# A helical minibinder against RecX

The target was the regulatory protein RecX from Actinomycetes, a member of a family known for modulating the recombinase RecA.

Target sequence: MSSPQITRRAKTPTSRSRSASESDLDSLAPERSQQDLEQDARNIVLRKLNYAPRTRSELATDLLAGGIPESIREQVLDRYAEVGLIDDAALAELWVTSRQRTKGSTRSVLKHELRQKGVSDEDAEAALALITEADEYERARRLIATKIRATERLAPKARSRRLMGLLMRRGYCANLAQVVVQEAIGACE

The binding site was mostly helical, with a hydrophobic patch bordered by polar side chains, arginines and short loops. The binder, 63 residues long, faced it with two helices.

Starting binder sequence: LSEEKIYALKLQLESMERFLRRFKEVVEIIGDEDFKKQYNDLIIRRDELVFMFIRVMRFVRQP

Computed backbone of the complex, before any changes:
Amino acid sequence: MSSPQITRRAKTPTSRSRSASESDLDSLAPERSQQDLEQDARNIVLRKLNYAPRTRSELATDLLAGGIPESIREQVLDRYAEVGLIDDAALAELWVTSRQRTKGSTRSVLKHELRQKGVSDEDAEAALALITEADEYERARRLIATKIRATERLAPKARSRRLMGLLMRRGYCANLAQVVVQEAIGACE
Amino acid sequence: LSEEKIYALKLQLESMERFLRRFKEVVEIIGDEDFKKQYNDLIIRRDELVFMFIRVMRFVRQP
């Protein structure tokens, strides 16, 4: 049971008065001081970063869900960005290199994912510049090589359409996909 | 205690080690006592996960 002595700016432990209105009763829970809110915000951010890389935007959402006021959210996020513990540019680069290595994700797919994480267009484009056309070409060739036998009984137009669809669903652009598919089908005869 | 849980634990440990390595560099450069305390608290969390991983590996690899 909490019964505060109406110490609205103090951070002392408090108990709530019971004769407040219904709105006041809902607000009679102990208020967190600014110092307590700052500590809670730091704990939220550090726990999230310790678990997995997070963008500033994602951390802001986590802090909002934790009941942290905007002024304190911005203060804490600014401090950790200043010292380099929050770094959207570095996160974008890590994301691009990791996803390309483990999943072969295309530039188009990665751009979408970075945007969903709240990475700025500038940081996203800088990270995506790490993907070369040669890398995408070689990945598309390897993918087609694994699938081309399964299409060998199809009519030529159907074979080309099937392989083009595969590459485009993976996010390869039509020009690259056409080059790769034409090359692979041509090598078969 | 499947191979999926083992893989997930390994990924979490790798992520934690990467972040903690960066944080250690920040602590060494800035020398802020609050950052030192925060780093040490995170190290404790890392150690707990390592002990859990060792326990899982003993279960899986027990003859």

All structures and binding outcomes described here came from computation, not from measurement. Each candidate was made from the best design so far and compared with it. Substitutions always refer to the binder.

## The hydrophobic patch and its surroundings

The first candidate carried Phe23→Met/Ile30→Val. Both positions lay in the binder's first helix, where Phe23 rested against the target's Leu46 and Leu85, and Ile30 against its Val83. Predicted binding was greatly reduced, and the starting design was kept. The candidate could not be placed reliably on the target, so its contacts were unknown. Trading a ring for a flexible chain while shortening isoleucine may have left the patch poorly covered.

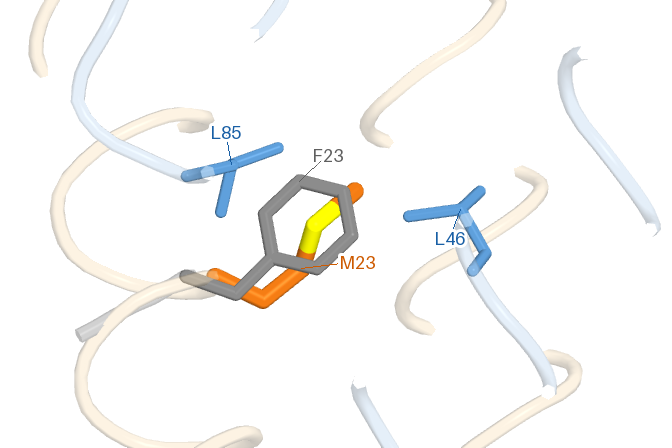
Phe23→Met beside the target's Leu46 and Leu85, with the old side chain in gray, the new one in orange and target residues in blue. Throughout, dashed lines are the polar contacts of just the one model drawn; the text counts only contacts that most of the models share.

Phe19→Leu/Leu42→Tyr altered both helices. Phe19, in the first, contacted the target's Leu49, Asn50 and Leu85, while Leu42, in the second, met the same asparagine. Predicted affinity decreased sharply, and no dependable binding arrangement emerged. Leucine may have filled less space than the ring it replaced, or tyrosine may have crowded the target's Asn50.

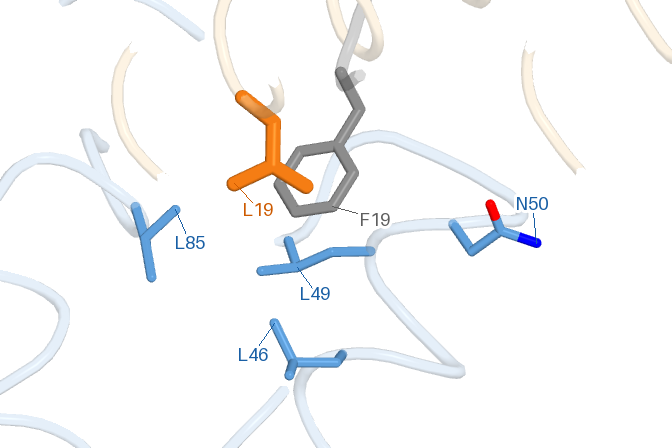
Phe19→Leu with the target's Leu46, Leu49, Asn50 and Leu85.

In Leu20→Tyr/Phe23→Arg, the first substitution replaced a residue that only grazed the target's Asn50, and the second removed the ring lying on its Leu46 and Leu85. The result was a large decrease in predicted affinity, with the binder's position unresolved. Burying a charge against leucines is usually costly, so arginine was a plausible cause, although tyrosine could have contributed.

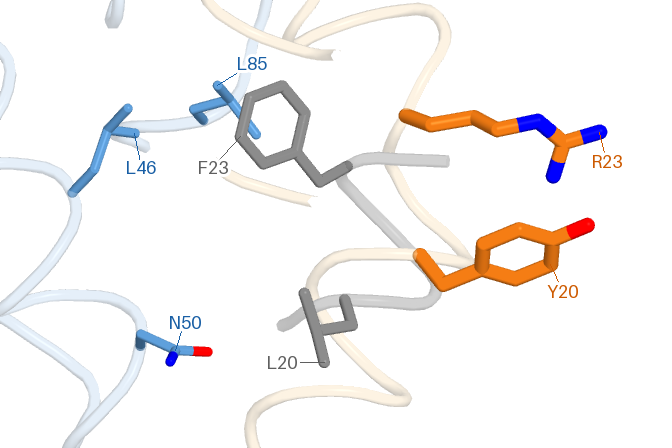
Leu20→Tyr/Phe23→Arg, overlaid on the starting pose, near the target's Leu46, Asn50 and Leu85.

## Polar contacts and neighboring side chains

Gln38→Met/Arg45→Ala changed the second helix. Gln38 lay against the target's Leu46 and hydrogen-bonded to its Tyr80, while Arg45 sat near a like charge, the target's Arg47. Predicted binding was much reduced, and the complex was too uncertain to read. Methionine is a poor hydrogen-bonding partner, and losing that bond may have outweighed any relief from charge repulsion.

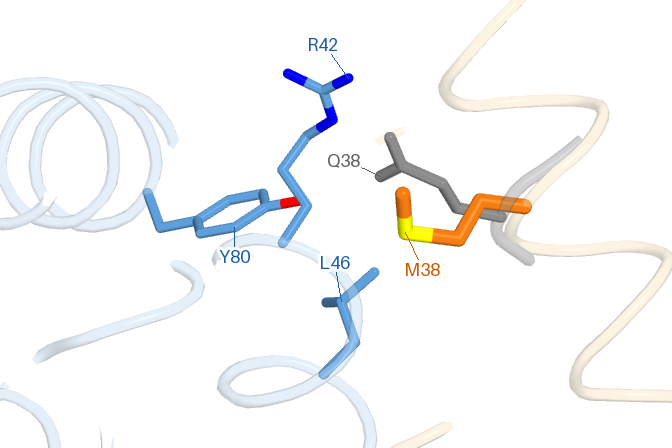
Gln38→Met, overlaid on the starting pose, with the target's Arg42, Leu46 and Tyr80.

Next came Ser15→Ile/Leu20→Asn/Phe23→Met, all in the first helix. Ser15 had hydrogen-bonded to the backbone of the target's Tyr51, Leu20 had brushed its Asn50, and Phe23 had covered its Leu46 and Leu85. Predicted affinity again decreased steeply, without a trustworthy model of the complex. An isoleucine side chain cannot form a hydrogen bond, and the aromatic ring was also gone, so either loss could have mattered.

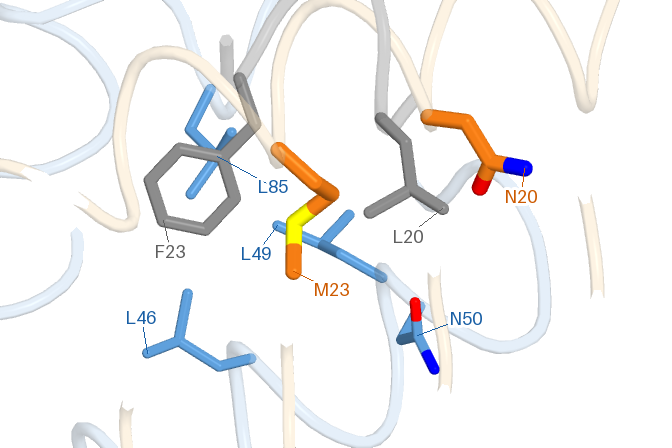
Leu20→Asn/Phe23→Met near the target's Leu46, Leu49, Asn50 and Leu85.

Phe19→Leu/Phe23→Tyr/Arg45→Lys replaced both phenylalanines on the target's leucine patch, along with the arginine near its Arg47. Predicted binding was strongly reduced, and the binder's placement was unclear. Although each exchange was conservative, together they removed a ring, brought a hydroxyl toward a nonpolar surface and retained the positive charge. This hinted that chemical similarity alone did not ensure a fit.

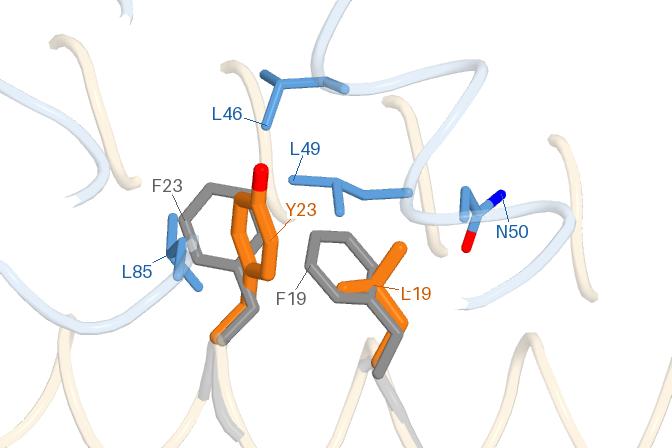
Phe19→Leu/Phe23→Tyr, overlaid on the starting pose, with the target's Leu46, Leu49, Asn50 and Leu85.

Met16→His/Leu20→Val/Leu42→Phe remodeled the surroundings of the target's Asn50, which Met16 and Leu42 contacted directly and Leu20 only lightly. Predicted affinity decreased, though less severely than for the preceding candidates. There was still no reliable structure to interpret. Two rigid rings may have been difficult to accommodate around one small polar side chain.

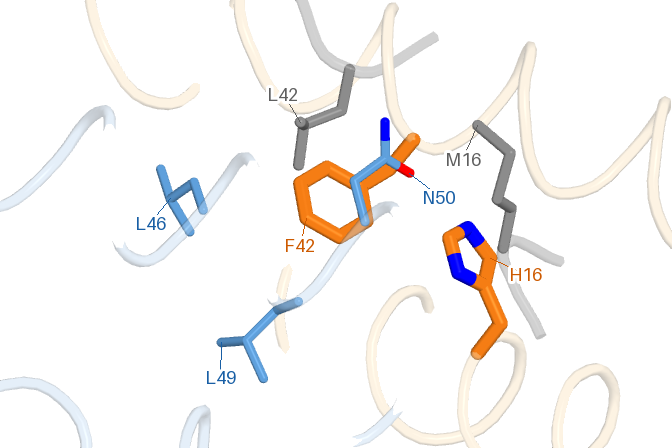
Met16→His/Leu42→Phe around the target's Leu46, Leu49 and Asn50.

## The Tyr80 and Tyr51 flanks of the target

Phe35→Trp/Gln38→Ile acted on the second helix, where Phe35 lay against the target's Arg79, Tyr80 and Val83, and Gln38 met its Leu46 and Tyr80. A large reduction in predicted binding followed, leaving the contacts undetermined. Tryptophan may have been too bulky, and isoleucine, like methionine earlier, lacked the amide that had bonded to the target's Tyr80.

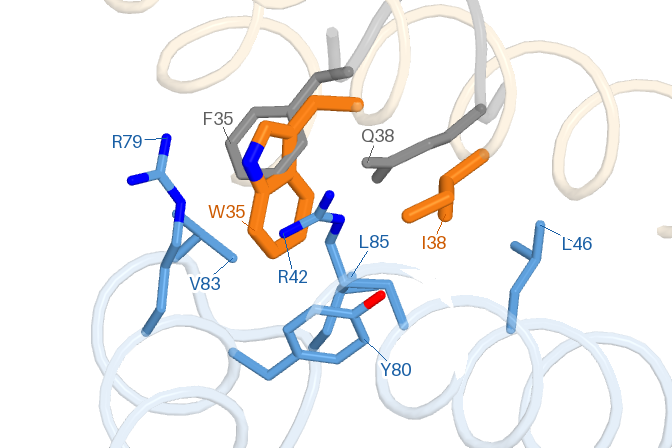
Phe35→Trp/Gln38→Ile among the target's Leu46, Arg79, Tyr80 and Val83.

On the opposite flank, Ala8→Val/Ser15→Ala changed one residue with no consistent target contact and another that bonded to the backbone of the target's Tyr51. Predicted affinity decreased greatly, and the model did not settle on a credible complex. Loss of the serine hydroxyl was the more direct explanation, although valine, a weaker helix former than alanine, might have disturbed the fold.

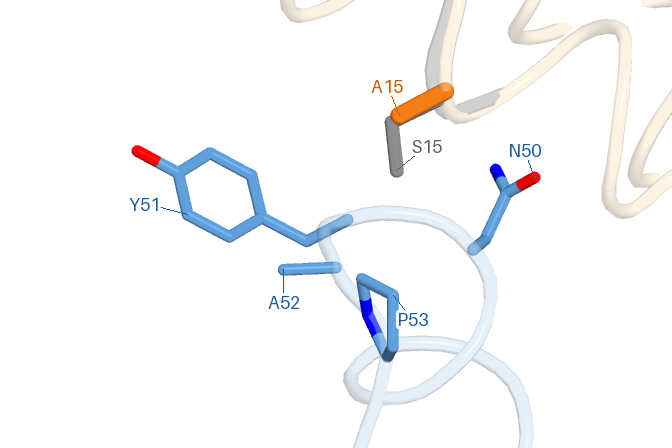
Ser15→Ala, overlaid on the starting pose, beside the target's Asn50, Tyr51, Ala52 and Pro53.

## The surface around the target's Asn50 and Arg47

Phe19→Leu/Phe35→Leu/Leu42→Val made three side chains smaller. Phe19 had touched the target's Leu49, Asn50 and Leu85, Phe35 its Arg79, Tyr80 and Val83, and Leu42 its Asn50. Predicted binding was heavily reduced, with no well-defined placement. Hydrophobic contacts depend on a close fit, and these substitutions probably left gaps.

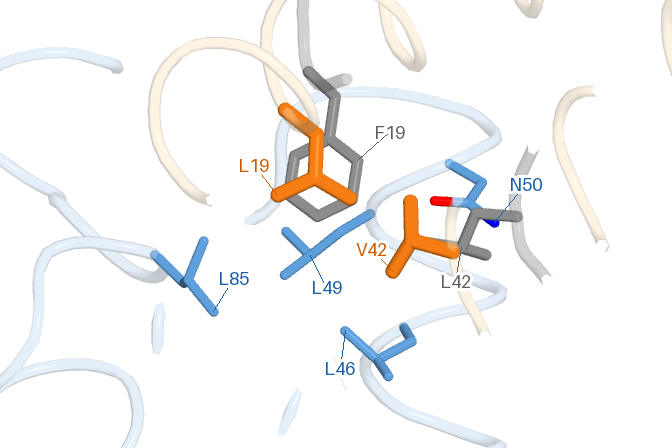
Phe19→Leu/Leu42→Val with the target's Leu46, Leu49, Asn50 and Leu85.

Met16→Tyr/Arg45→Leu put a ring in place of the methionine on the target's Asn50 and removed the positive charge near its Arg47. Here too, predicted affinity decreased sharply and the binding geometry was uncertain. Removing the charge was not sufficient in this combination, perhaps because tyrosine was too large or leucine suited the polar surroundings poorly. The starting design remained the best design so far.

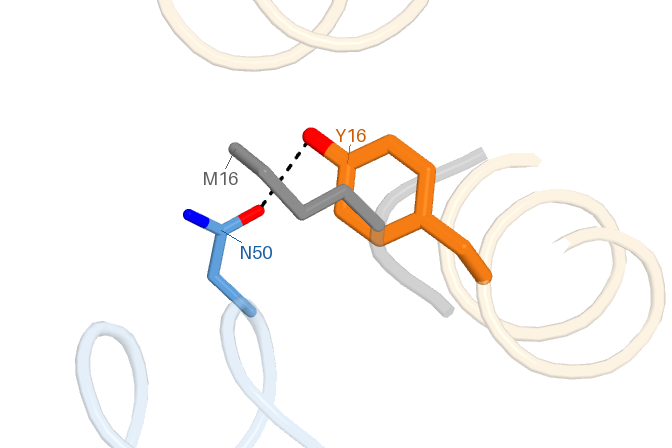
Met16→Tyr next to the target's Asn50.

Met16→Ala/Arg45→Gln changed the same two residues, the methionine against the target's Asn50 and the arginine near its Arg47. Predicted binding was improved, and this candidate became the best design so far. Ala16 still contacted the target's Asn50, Gln45 lightly touched its Arg47 and Asn50, and the binder's Phe19 gained contact with the target's Leu46. Less bulk and less repulsion may have let the helices seat more closely, but the two contributions could not be separated.

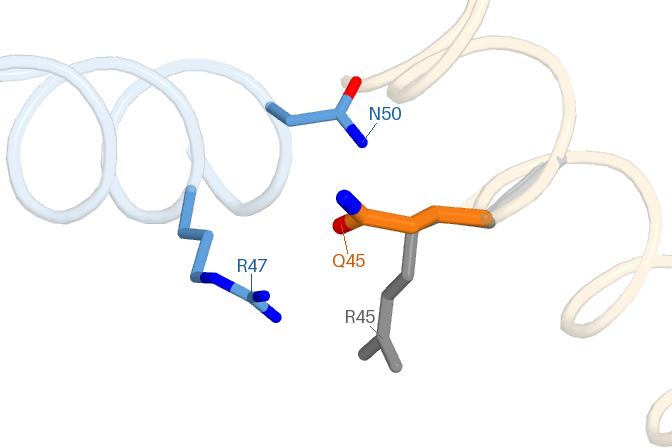
Arg45→Gln near the target's Arg47 and Asn50.

## The first helix and the target's loops

With Ala16 and Gln45 carried forward, Arg18→Lys/Leu20→Lys altered two peripheral residues. Arg18 now only skimmed the target's Pro53 and Leu94, and Leu20 its Asn50. Predicted binding was greatly reduced, and no reliable complex was obtained. Such faint contacts did not explain so large an effect. Leu20 may have helped hold the binder's own helices together.

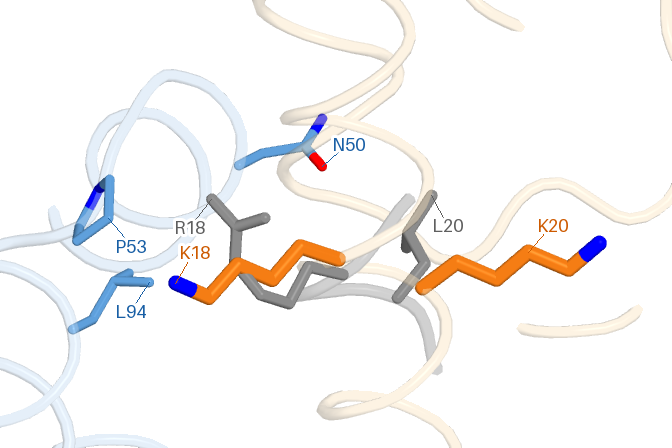
Arg18→Lys/Leu20→Lys, overlaid on the earlier design's pose, near the target's Asn50, Pro53 and Leu94.

Ser15→Asp/Val26→Phe replaced the serine bonded to the backbone of the target's Tyr51 and the valine nestled against its Val83 and Leu85. Predicted affinity decreased by a wide margin, and the binder's position was again in doubt. Aspartate normally cannot donate a hydrogen bond and would be repelled by backbone carbonyls, while phenylalanine may have overfilled the valine's space.

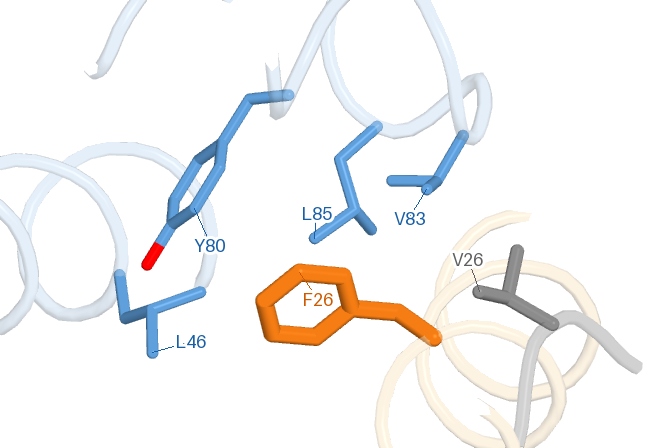
Val26→Phe with the target's Leu46, Tyr80, Val83 and Leu85.

Ser15→Asn/Leu42→Gln/Gln45→Glu involved both helices. Ser15 bonded to the backbone of the target's Tyr51, Leu42 now lay against its Leu46 and Asn50, and Gln45 brushed its Arg47 and Asn50. Predicted affinity increased, and all three substitutions entered the best design so far.

Asn15 hydrogen-bonded to the backbone of the target's Leu49 and Asn50 and rested against its Ala52 and Pro53. Gln42 kept the contact with the target's Leu46 and added hydrogen bonds with its Asn50, including one involving backbone. Glu45 formed a salt bridge with the target's Arg47. These gains apparently outweighed the loss of the binder's Phe19 contact with the target's Leu85 and of a salt bridge from the binder's Asp32 to the target's Arg79. No single substitution could be given the credit.

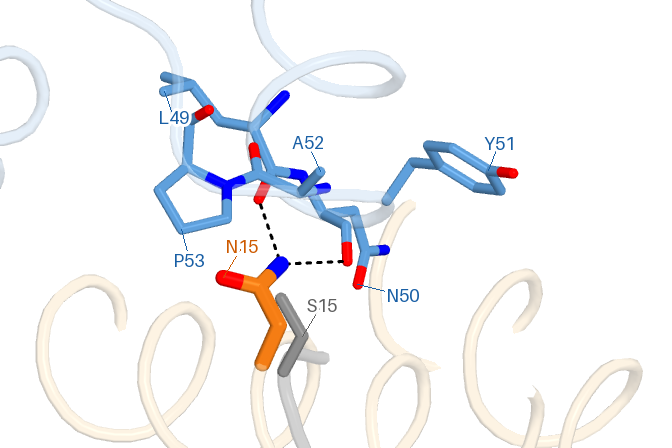
Ser15→Asn beside the target's Leu49, Asn50, Tyr51, Ala52 and Pro53.

## The rim and the second helix

Leu11→Glu/Asp34→Glu changed one residue in each helix, neither of which touched the target consistently. Predicted binding was reduced, and the candidate was set aside. Glu34 formed a salt bridge with the target's Arg42, while Glu11 stayed out of contact. The contacts did not account for the outcome, which showed that an added salt bridge need not bring a predicted gain.

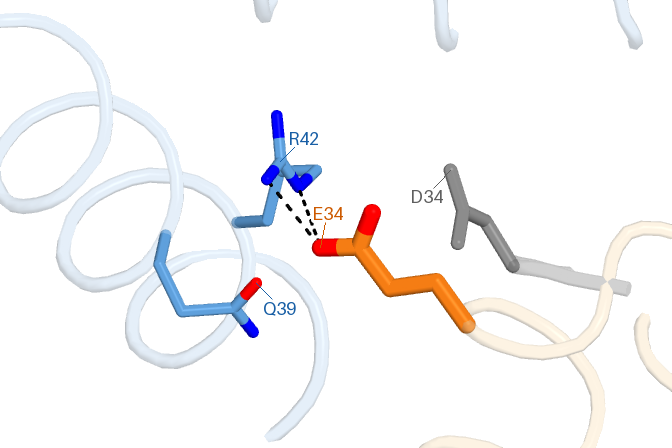
Asp34→Glu with the target's Gln39 and Arg42.

In Arg22→Lys/Val26→Leu/Gln42→Phe, the outgoing arginine had grazed the target's Val83, Gly84 and Leu85, the valine had rested on its Val83 and Leu85, and the glutamine had met its Leu46 and bonded to its Asn50. Predicted affinity decreased, so none of these was kept.

Lys22 made only light contacts, and Leu26 retained the valine's partners. Phe42 lay against the target's Leu46, Arg47 and Asn50 without the glutamine's hydrogen bonds. The binder's Ile30 lost the target's Val83, and its Gln38 lost the target's Leu46 and Tyr80. New hydrogen bonds, from Asn15 to the target's Tyr51 backbone and from Gln38 to its Asn43, apparently did not compensate. The larger side chains may have shifted the binder.

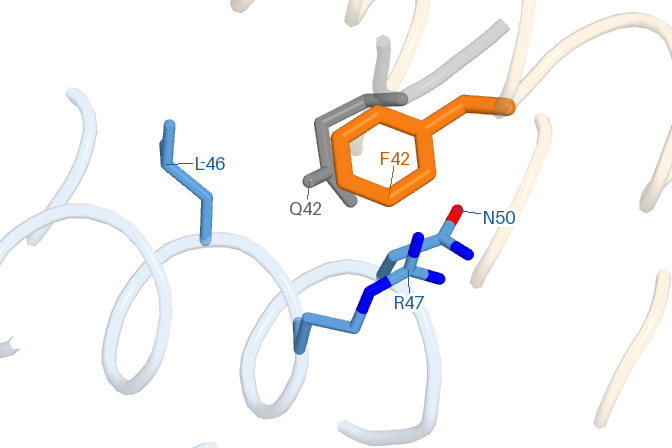
Gln42→Phe against the target's Leu46, Arg47 and Asn50.

Asp34→Glu/Phe35→Tyr changed an aspartate with no steady target partner and the adjacent ring, which lay against the target's Arg79 and Tyr80. Predicted binding was essentially unchanged, and the best design so far was retained. Glu34 merely brushed the target's Gln39, while Tyr35 stayed against its Tyr80 and hydrogen-bonded to its Arg79. The added hydroxyl seemed to be tolerated, without a clear benefit in this pairing.

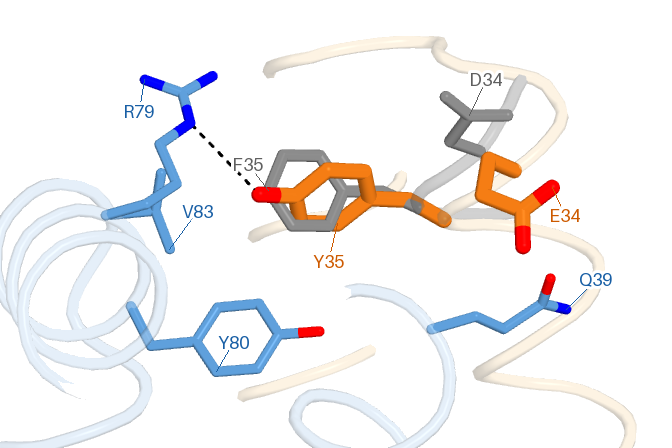
Asp34→Glu/Phe35→Tyr near the target's Gln39, Arg79, Tyr80 and Val83.

## What the target wants from a binder

The best design overall differed from the start by Ser15→Asn/Met16→Ala/Leu42→Gln/Arg45→Glu. Its predicted binding was greatly improved, and its interface was modeled with confidence.

Final binder sequence: LSEEKIYALKLQLENAERFLRRFKEVVEIIGDEDFKKQYNDQIIERDELVFMFIRVMRFVRQP

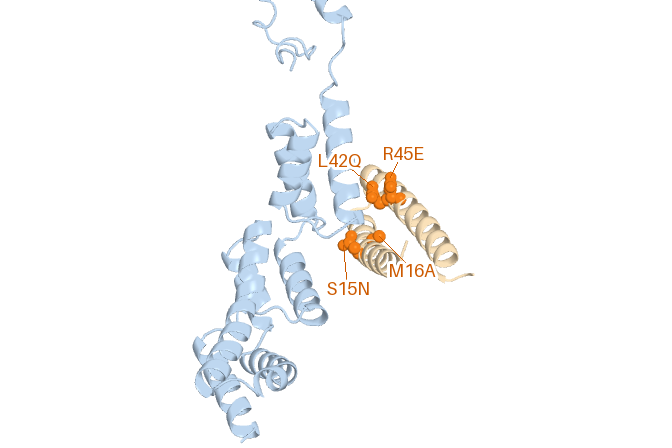
The final complex, with the target in pale blue, the binder in pale orange and side chains that differ from the start as orange spheres.

The predictions favored a closely fitted hydrophobic center. The binder's Phe19 and Phe23 covered the target's Leu46, Leu49 and Leu85 between them, Val26 and Ile30 met its Val83, and Phe35 lay against its Arg79 and Tyr80. At the edge, the binder's Gln12 and Arg18 contacted the target's Tyr51 and Leu94, respectively.

Around that center, the predictions favored matched polar groups: a compact hydrogen-bond donor at binder position 15 for the backbone around the target's Asn50, glutamine at 38 for its Tyr80, glutamine at 42 for its Asn50, and glutamate at 45 opposite its Arg47. Alanine was sufficient at position 16, and tyrosine was tolerated at 35.

The predictions argued against replacing the binder's Phe19, Phe23 or Leu20, placing rings at 16 or 42, enlarging Val26, removing the side-chain hydrogen-bond donors at 15 or 38, and keeping a positive charge at 45. Because every candidate combined substitutions, these preferences were inferences from combinations rather than isolated effects.